The site on this target, a solute-binding protein family 3/N-terminal domain-containing protein from Rhizobiaceae, posed a problem of mixed chemistry. Nonpolar side chains from helices and strands lay among acidic and basic residues, and an 88-residue minibinder had to accommodate both kinds of surface. All structures and outcomes described here were computed from predicted interfaces, and none was measured.

Target sequence: MKTLLLTLCLSLAPLSAPLAETLHFVTEEYAPFNYSKDGRITGIAVEQVEAIAKAVGIDYTIEIMPWARAFAMAENQPMNCVFTTGYNRDRADRFAWVNPLLKDEMVLLKRKDGSKGPASTREALAMKVGSQRGDFAVEALEELGFKDIDLATDIDISVRKLLSGRIDLMPTSIKTYENLVNQGQPVEKAMLMAGQIYGLACHKDTPPDLIERLQAALDQLIVSGEQDRIFTAYGLPPNTRTADGGAKK

Starting binder sequence: SKEKKVSKTITDPNGNEIEVTVVTDDDGNIKLILLISLPNGQEVFALIYGADPDDIPGDYLTISLTDKDGDDVEILVPKSVIEELTNQ

Co-folded model of the target and the binder:
Amino acid sequence: MKTLLLTLCLSLAPLSAPLAETLHFVTEEYAPFNYSKDGRITGIAVEQVEAIAKAVGIDYTIEIMPWARAFAMAENQPMNCVFTTGYNRDRADRFAWVNPLLKDEMVLLKRKDGSKGPASTREALAMKVGSQRGDFAVEALEELGFKDIDLATDIDISVRKLLSGRIDLMPTSIKTYENLVNQGQPVEKAMLMAGQIYGLACHKDTPPDLIERLQAALDQLIVSGEQDRIFTAYGLPPNTRTADGGAKK
Amino acid sequence: SKEKKVSKTITDPNGNEIEVTVVTDDDGNIKLILLISLPNGQEVFALIYGADPDDIPGDYLTISLTDKDGDDVEILVPKSVIEELTNQ
Repeated sequence: MKTLLLTLCLSLAPLSAPLAETLHFVTEEYAPFNYSKDGRITGIAVEQVEAIAKAVGIDYTIEIMPWARAFAMAENQPMNCVFTTGYNRDRADRFAWVNPLLKDEMVLLKRKDGSKGPASTREALAMKVGSQRGDFAVEALEELGFKDIDLATDIDISVRKLLSGRIDLMPTSIKTYENLVNQGQPVEKAMLMAGQIYGLACHKDTPPDLIERLQAALDQLIVSGEQDRIFTAYGLPPNTRTADGGAKK
Repeated sequence: SKEKKVSKTITDPNGNEIEVTVVTDDDGNIKLILLISLPNGQEVFALIYGADPDDIPGDYLTISLTDKDGDDVEILVPKSVIEELTNQ
């Protein structure tokens, strides 16, 4: 009697569903960059993260949680990325970075009239500063301690107020400053408003070729002007880094 | 959300005079407001988000910028100062 082992049960073969790996994007509630609205997660950084993930063709999720948890997930769990994350040299080796989602490099302008500008940050804080209603710079000015912020409908009005002496200072991006000078407007830089580069911080073991593709997609978002359009759609100035951001050594 | 602000003035190793303000919110998020006088007399405002001292691996949080003359500048905020101000 032959023992016929009808053992076709071994075809529980691992399904070829090595499904495309999923990037897990995590962040905190911080409008207008990342926030919940009407049951959707949106914002300036969210739109960029979604755009680059779609351009790469990778599956992804986005979740809002407390910052400390989001940061710990990206640091400790493969394929997790925390975004709107401040970049600096101390963090450079802790993550695989995609930069910049946001640059906050601005300048305080004064009219070019032969007068000295403010001699110190404390003297500047006592001066009349102007910005535009809904401009991201307004929040920055308040955080720095400016108290008498003149709000105009648009930047051209603030520039006119600056030139006429109704305000003493106004913040703007480096790109906008250069454009005003090119238009022959008598403005000059009074003081720097140094900021931080914010990016996508992925777990350091995220595949390097995936990071390179995400970075290339972000570079296209910047070069095409789409990144700046996202900022201006939220009432913020264009992201300030110039297109020729070549290193000056 | 209620913010707590604590300030101290220091001089960093590069000779920058820095008024460091640590701002902590109810969720424990930390940001810095920096009012900086460079040795060359230039003045700088800086806002730094995500400045948790537990996330600073060295002795300093380093801020790199280009001044109005095009010269590179480094500003070194001691982690110990951030820790001190966070714990007040």

Each variant was made from the best binder so far, termed the parent, and compared with it.

The mutations p.Leu35Val and p.Val44Thr, when placed in the starting binder, shifted predicted binding very unfavorably. Binder Leu35, on strand 3, had rested against target Thr121, and binder Val44, on strand 4, against target Leu192. The variant could not be placed reliably. Shorter reach or added polarity may have weakened these contacts, but the two effects were not separated.

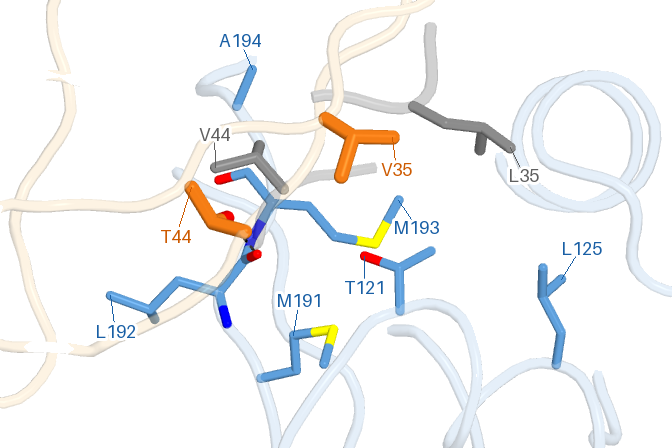
Mutations p.Leu35Val and p.Val44Thr, with old side chains in gray, new ones in orange, and target residues including Thr121 and Leu192 in blue. Only one of the repeated predictions is pictured each time, with dashes for its possible hydrogen bonds; the text follows the consensus of the predictions, so the two can differ.

For this binder, p.Glu43Asp with p.Ser64Thr greatly hindered predicted binding. Binder Glu43, on strand 4, had touched target Ser120 and Met191 and hydrogen-bonded to the target backbone at Thr121, whereas binder Ser64, on strand 5, had no lasting contact. No dependable complex emerged, possibly because aspartate kept the charge but lacked the reach.

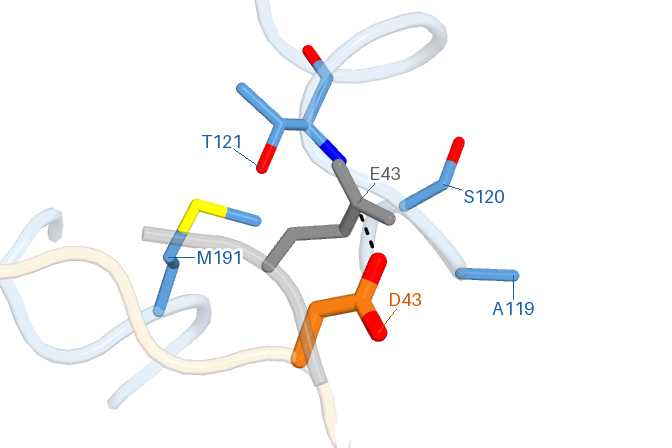
Mutation p.Glu43Asp beside target Ser120, Thr121 and Met191.

The computed effect of p.Tyr49Leu and p.Lys68Tyr on binding was strongly detrimental. Binder Tyr49, on strand 4, had no consistent partner, but the binder's loop residue Lys68 had lain along target Lys189 and Leu192 and hydrogen-bonded to the backbone of target Ala190. The variant's position was uncertain. A rigid ring may have fitted poorly in place of lysine, although either mutation could have been responsible.

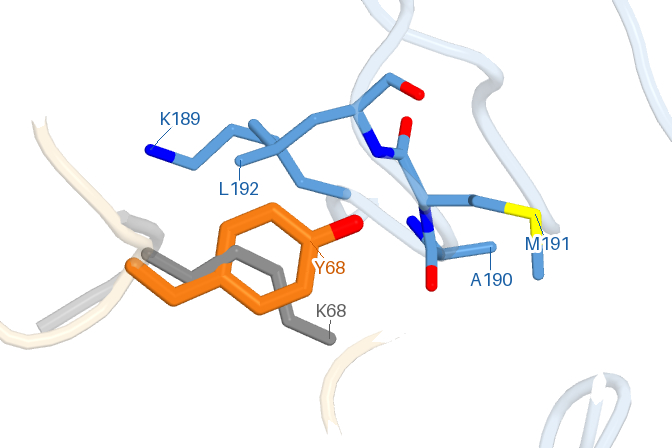
Mutation p.Lys68Tyr, overlaid on the parent's pose, with target Lys189, Ala190 and Leu192.

The p.Leu65Asp variant lost much of its predicted affinity. Binder Leu65, on strand 5, had only grazed target Leu192 and Ala194, so direct contacts hardly explained the loss of a defined binding mode. The carboxylate may have disturbed the binder's own packing.

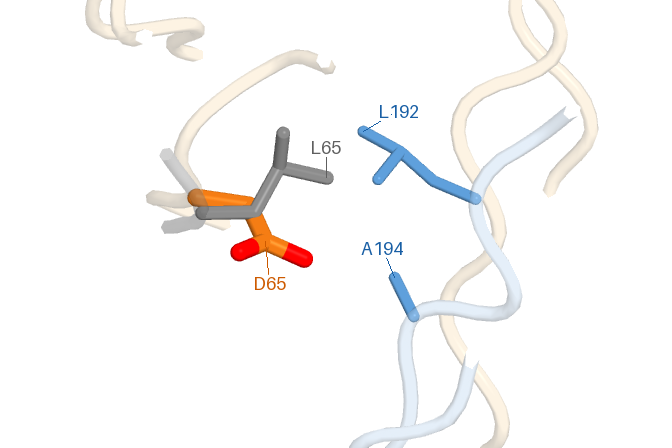
Mutation p.Leu65Asp, overlaid on the parent's pose, near target Leu192 and Ala194.

With p.Phe45Glu, modelled affinity was sharply diminished versus the parent. Binder Phe45, on strand 4, had occupied a pocket of target Leu108, Thr121, Ala124, Leu125, Leu144, Phe146, Met191 and Met193, while its backbone paired with target Leu192 and Ala194. The variant found no clear placement, probably because burying a charge in this largely nonpolar pocket was costly.

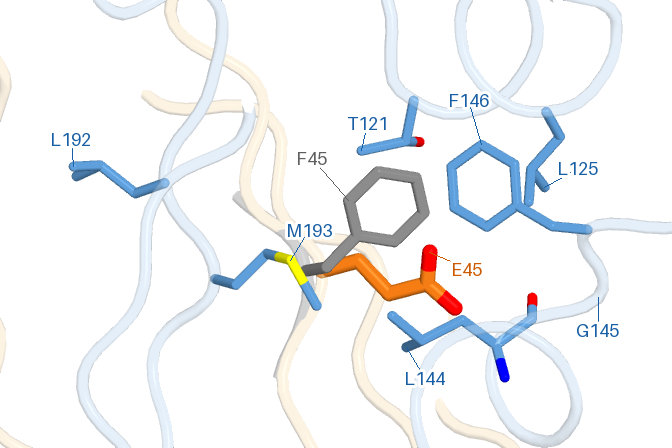
Mutation p.Phe45Glu, overlaid on the parent's pose, among target Leu125, Leu144, Phe146 and Met193.

The result for p.Phe45Tyr was much poorer predicted binding. Tyrosine retained the ring that had filled the same pocket, yet no reliable complex formed. Its hydroxyl presumably lacked room or a hydrogen-bonding partner.

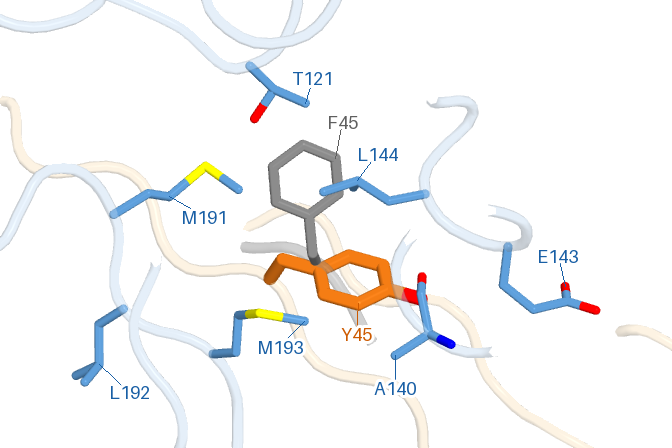
Mutation p.Phe45Tyr with target Thr121, Leu144, Met191 and Met193.

Placing p.Leu47His and p.Tyr60Asn in the parent shifted computed binding far in the unfavorable direction. Binder Leu47, on strand 4, had covered Ala140, Glu143 and Leu144 on a target helix, while binder Tyr60, on strand 5, made no persistent contact. The variant's binding mode was unresolved. Histidine may have been too polar for that helix face, or losing the tyrosine may have weakened the fold.

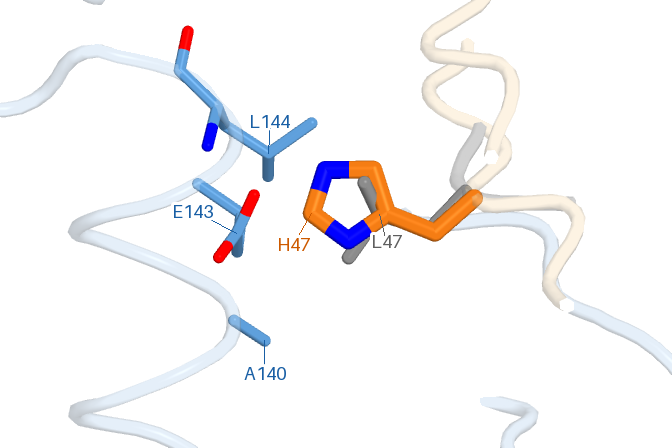
Mutation p.Leu47His, overlaid on the parent's pose, against target Ala140, Glu143 and Leu144.

In this binder, p.Ala46Ile with p.Gly50Tyr severely hindered modelled binding. Binder Ala46, on strand 4, had only brushed target Leu144 and Ala194, and the binder's loop residue Gly50 had no regular partner. Both mutations added bulk, so crowding might explain why the variant had no settled position.

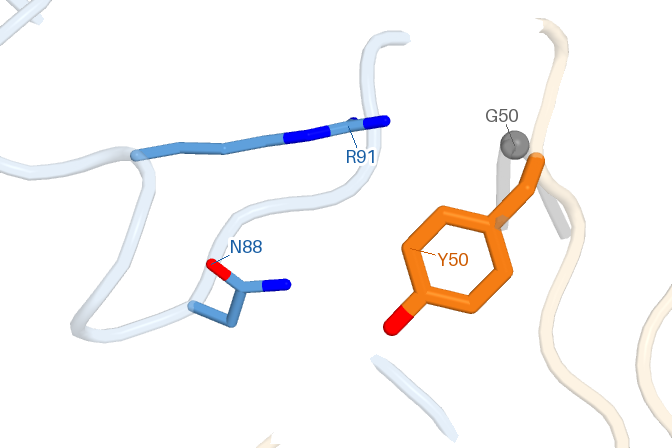
Mutation p.Gly50Tyr, overlaid on the parent's pose, near target Asn88 and Arg91.

The effect of p.Leu61Gly on predicted binding was highly detrimental. Binder Leu61 had made no sustained target contact, so the interface did not explain the variant's uncertain placement. Glycine may have destabilized strand 5.

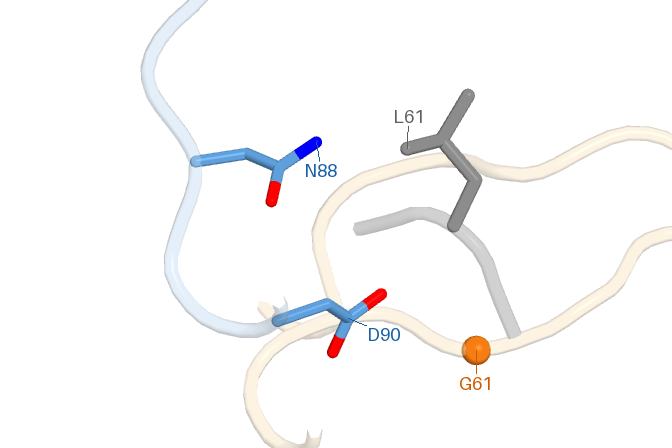
Mutation p.Leu61Gly, overlaid on the parent's pose, with target Asn88 and Asp90.

The variant carrying p.Asn29His and p.Pro57Lys gained predicted affinity. Neither original residue had engaged the target consistently. Binder His29, on strand 3, now hydrogen-bonded to target Glu28 and the backbone of target Glu29, and the binder's loop residue Lys57 lay against target Arg94 despite their like charges. Binder Tyr49 also reached target Phe136. Neither mutation could be credited alone, and both were carried forward.

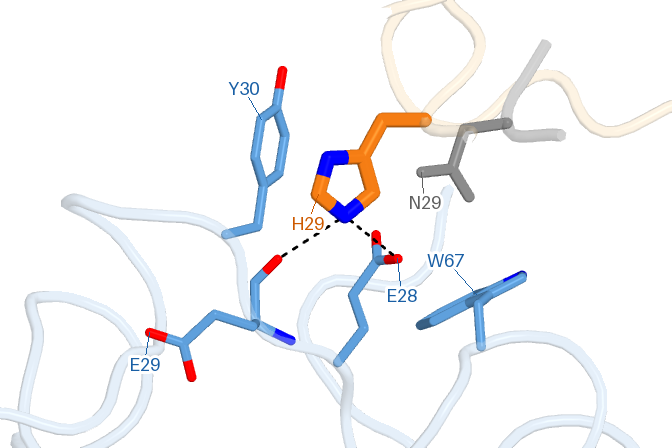
Mutation p.Asn29His with target Glu28, Glu29, Tyr30 and Trp67.

When p.Phe45Tyr was made in this new parent, expected affinity was greatly diminished. The phenylalanine's pocket contacts again gave way to an ill-defined complex, consistent with a poorly tolerated hydroxyl.

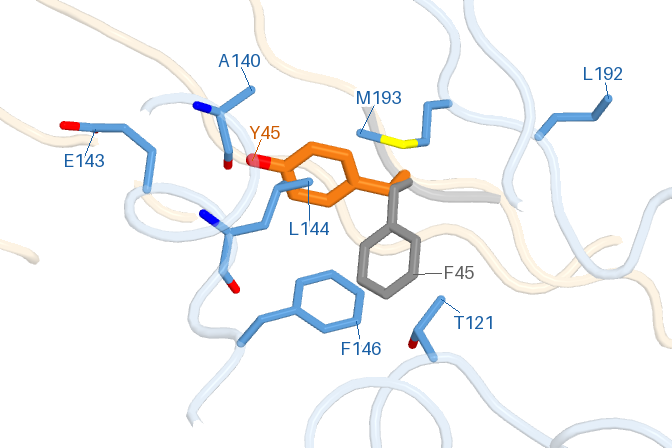
Mutation p.Phe45Tyr, overlaid on the parent's pose, with target Thr121, Leu144 and Phe146.

The result for p.Phe45Leu was essentially unaffected predicted binding. Leucine kept the backbone pairing and the contacts with target Thr121, Leu144, Phe146 and Met191, though not the rest of the pocket, and binder Tyr49 left target Phe136. Set against glutamate and tyrosine, this suggested that nonpolar character mattered more than aromaticity. The parent kept Phe45.

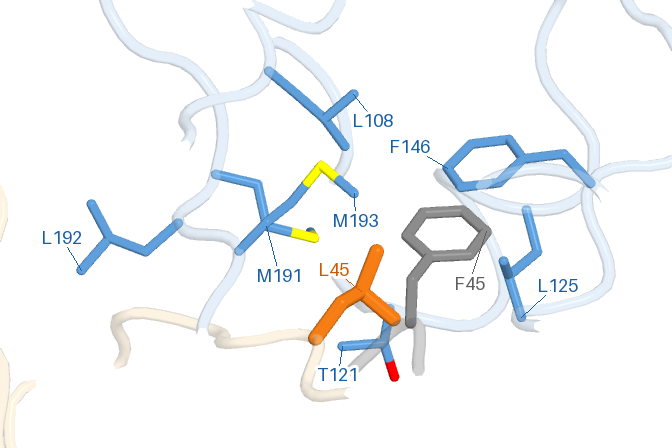
Mutation p.Phe45Leu among target Leu108, Thr121, Phe146 and Met191.

Introducing p.Lys68Met into the parent shifted modelled binding favorably. The lysine had contacted target Lys189, Ala190 and Leu192. Methionine lay along the whole target stretch from Lys189 to Leu192 and hydrogen-bonded through its backbone to target Lys189. An uncharged, flexible chain probably suited this surface and avoided repulsion from that lysine. Elsewhere, binder Tyr49 exchanged target Phe136 for a hydrogen bond to target Glu143, and binder Leu47 and Ile56 gained contact with target Leu144 and Asp90, respectively. This variant became the parent.

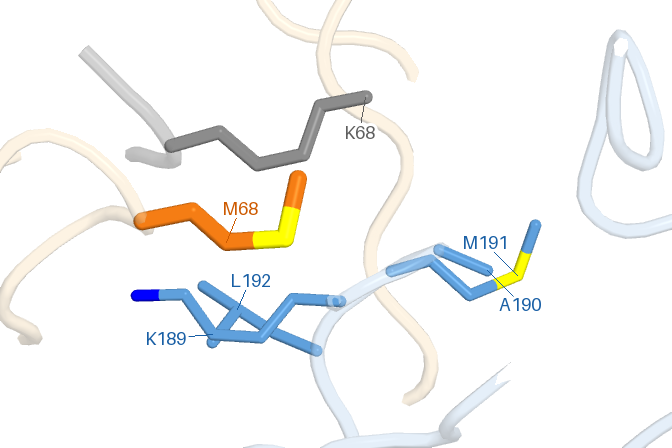
Mutation p.Lys68Met along target Lys189, Ala190, Met191 and Leu192.

For this binder, p.Thr66Lys was predicted to be roughly binding-neutral. Either side chain at this strand 5 position only skimmed target Glu105 and Leu192. Some contacts elsewhere lapsed without evident cost, including that between binder Tyr49 and target Glu143. The mutation was not retained.

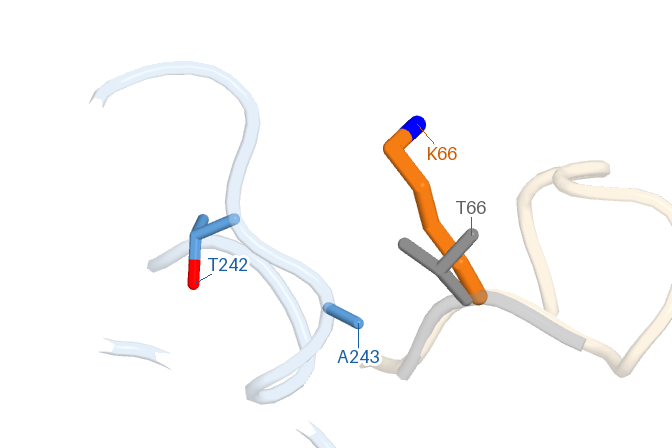
Mutation p.Thr66Lys, with the parent overlaid on the new pose, near target Thr242 and Ala243.

The computed effect of p.Gly58Ser on binding was about neutral. The backbone of the binder's loop residue Gly58 had hydrogen-bonded to target Asp90. Serine made no stable contact, and binder Ile56 also left that aspartate, suggesting that these loop contacts contributed little. The parent was unchanged.

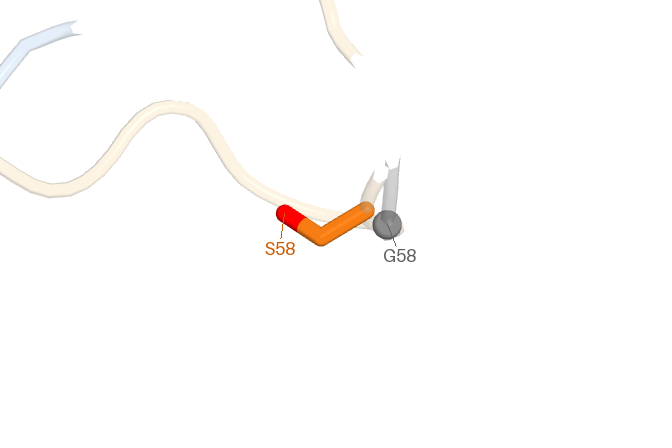
Mutation p.Gly58Ser, with the parent overlaid on the new pose and no target residue near enough to draw.

The p.His29Asn variant approximately kept its predicted affinity. In this parent, binder His29 no longer held its earlier hydrogen bonds, and the restored asparagine only grazed target Ala68. Binder Asp55 gained a salt bridge to target Arg94, while binder Gly58 lost its bond to target Asp90. Histidine thus appeared dispensable in this background, although it stayed in the parent.

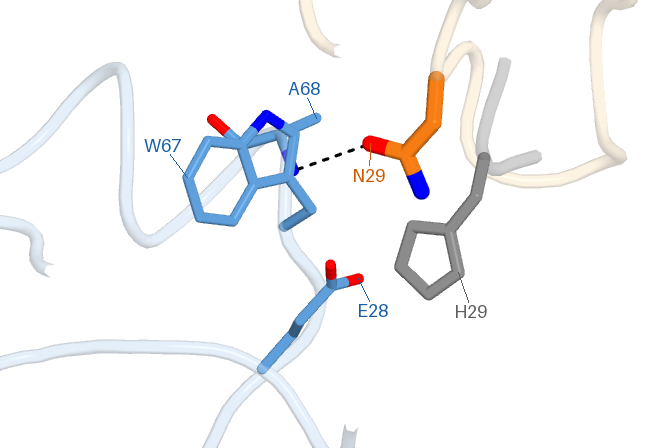
Mutation p.His29Asn near target Glu28, Trp67 and Ala68.

With p.Val44Thr and p.Ile56Asn, modelled affinity remained near that of the parent. Binder Thr44 replaced packing against target Leu192 with a hydrogen bond to its backbone, and the binder's loop residue Asn56 traded contact with target Asp90 for a hydrogen bond to target Arg91. This tolerance pointed to p.Leu35Val as the likelier liability in the first variant, though the parent and accompanying mutation differed. Neither mutation was kept.

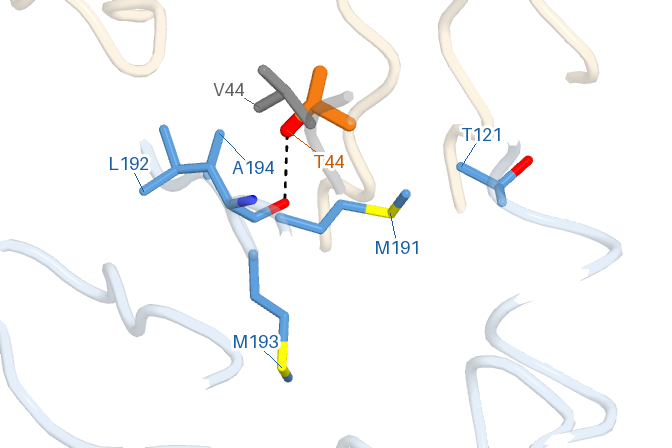
Mutation p.Val44Thr beside target Met191, Leu192 and Met193.

The result for p.Lys31Asp with p.Pro39Ala was improved predicted binding. Binder Lys31, on strand 3, had formed a salt bridge with target Glu143, whereas the aspartate paired with target Arg89 as the binder shifted position. Binder His29 also engaged that arginine and binder Tyr49 met target Tyr87, while binder Ile48, Asp55 and Ile56 lost contacts. Binder loop position 39 had no steady partner before or after. The charge reversal was therefore the more plausible cause, but it was not tested alone. Both mutations were carried forward.

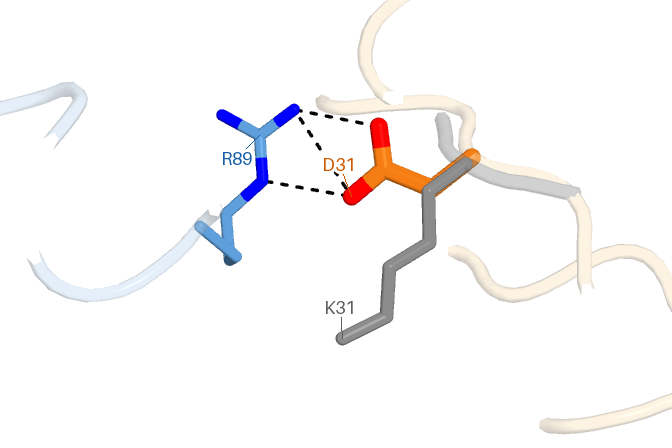
Mutation p.Lys31Asp, with the parent overlaid on the new pose, beside target Arg89.

The best design overall combined p.Asn29His, p.Lys31Asp, p.Pro39Ala, p.Pro57Lys and p.Lys68Met. Its interface was modelled with confidence, and its predicted binding was far better than that of the starting binder.

Final binder sequence: SKEKKVSKTITDPNGNEIEVTVVTDDDGHIDLILLISLANGQEVFALIYGADPDDIKGDYLTISLTDMDGDDVEILVPKSVIEELTNQ

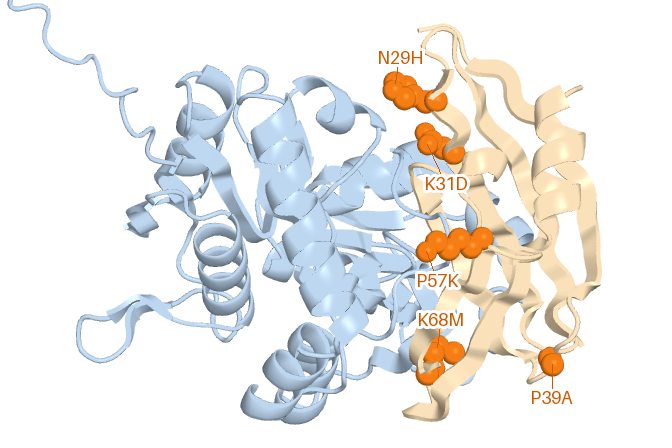
The final complex, with the target in pale blue, the binder in pale orange, and side chains that differ from the start as orange spheres.

Overall, the predictions favored a binder whose strand 4 paired with the target backbone at Leu192 and Ala194 and placed phenylalanine or leucine at binder position 45, avoiding glutamate and tyrosine. Binder Leu35, Glu43 and Leu47 flanked this anchor and appeared worth preserving, although each was changed only alongside another residue. At the edges, the predictions favored methionine at binder position 68 and, on evidence from paired mutations, an aspartate at position 31 facing target Arg89, with binder His29 and Tyr49 alongside. Binder positions 44, 56, 58 and 66 tolerated the polar replacements tried in later parents. The predictions argued against aspartate at binder position 65, glycine at 61, and added bulk at 46 and 50 together, even though the original residues there had made little contact with the target.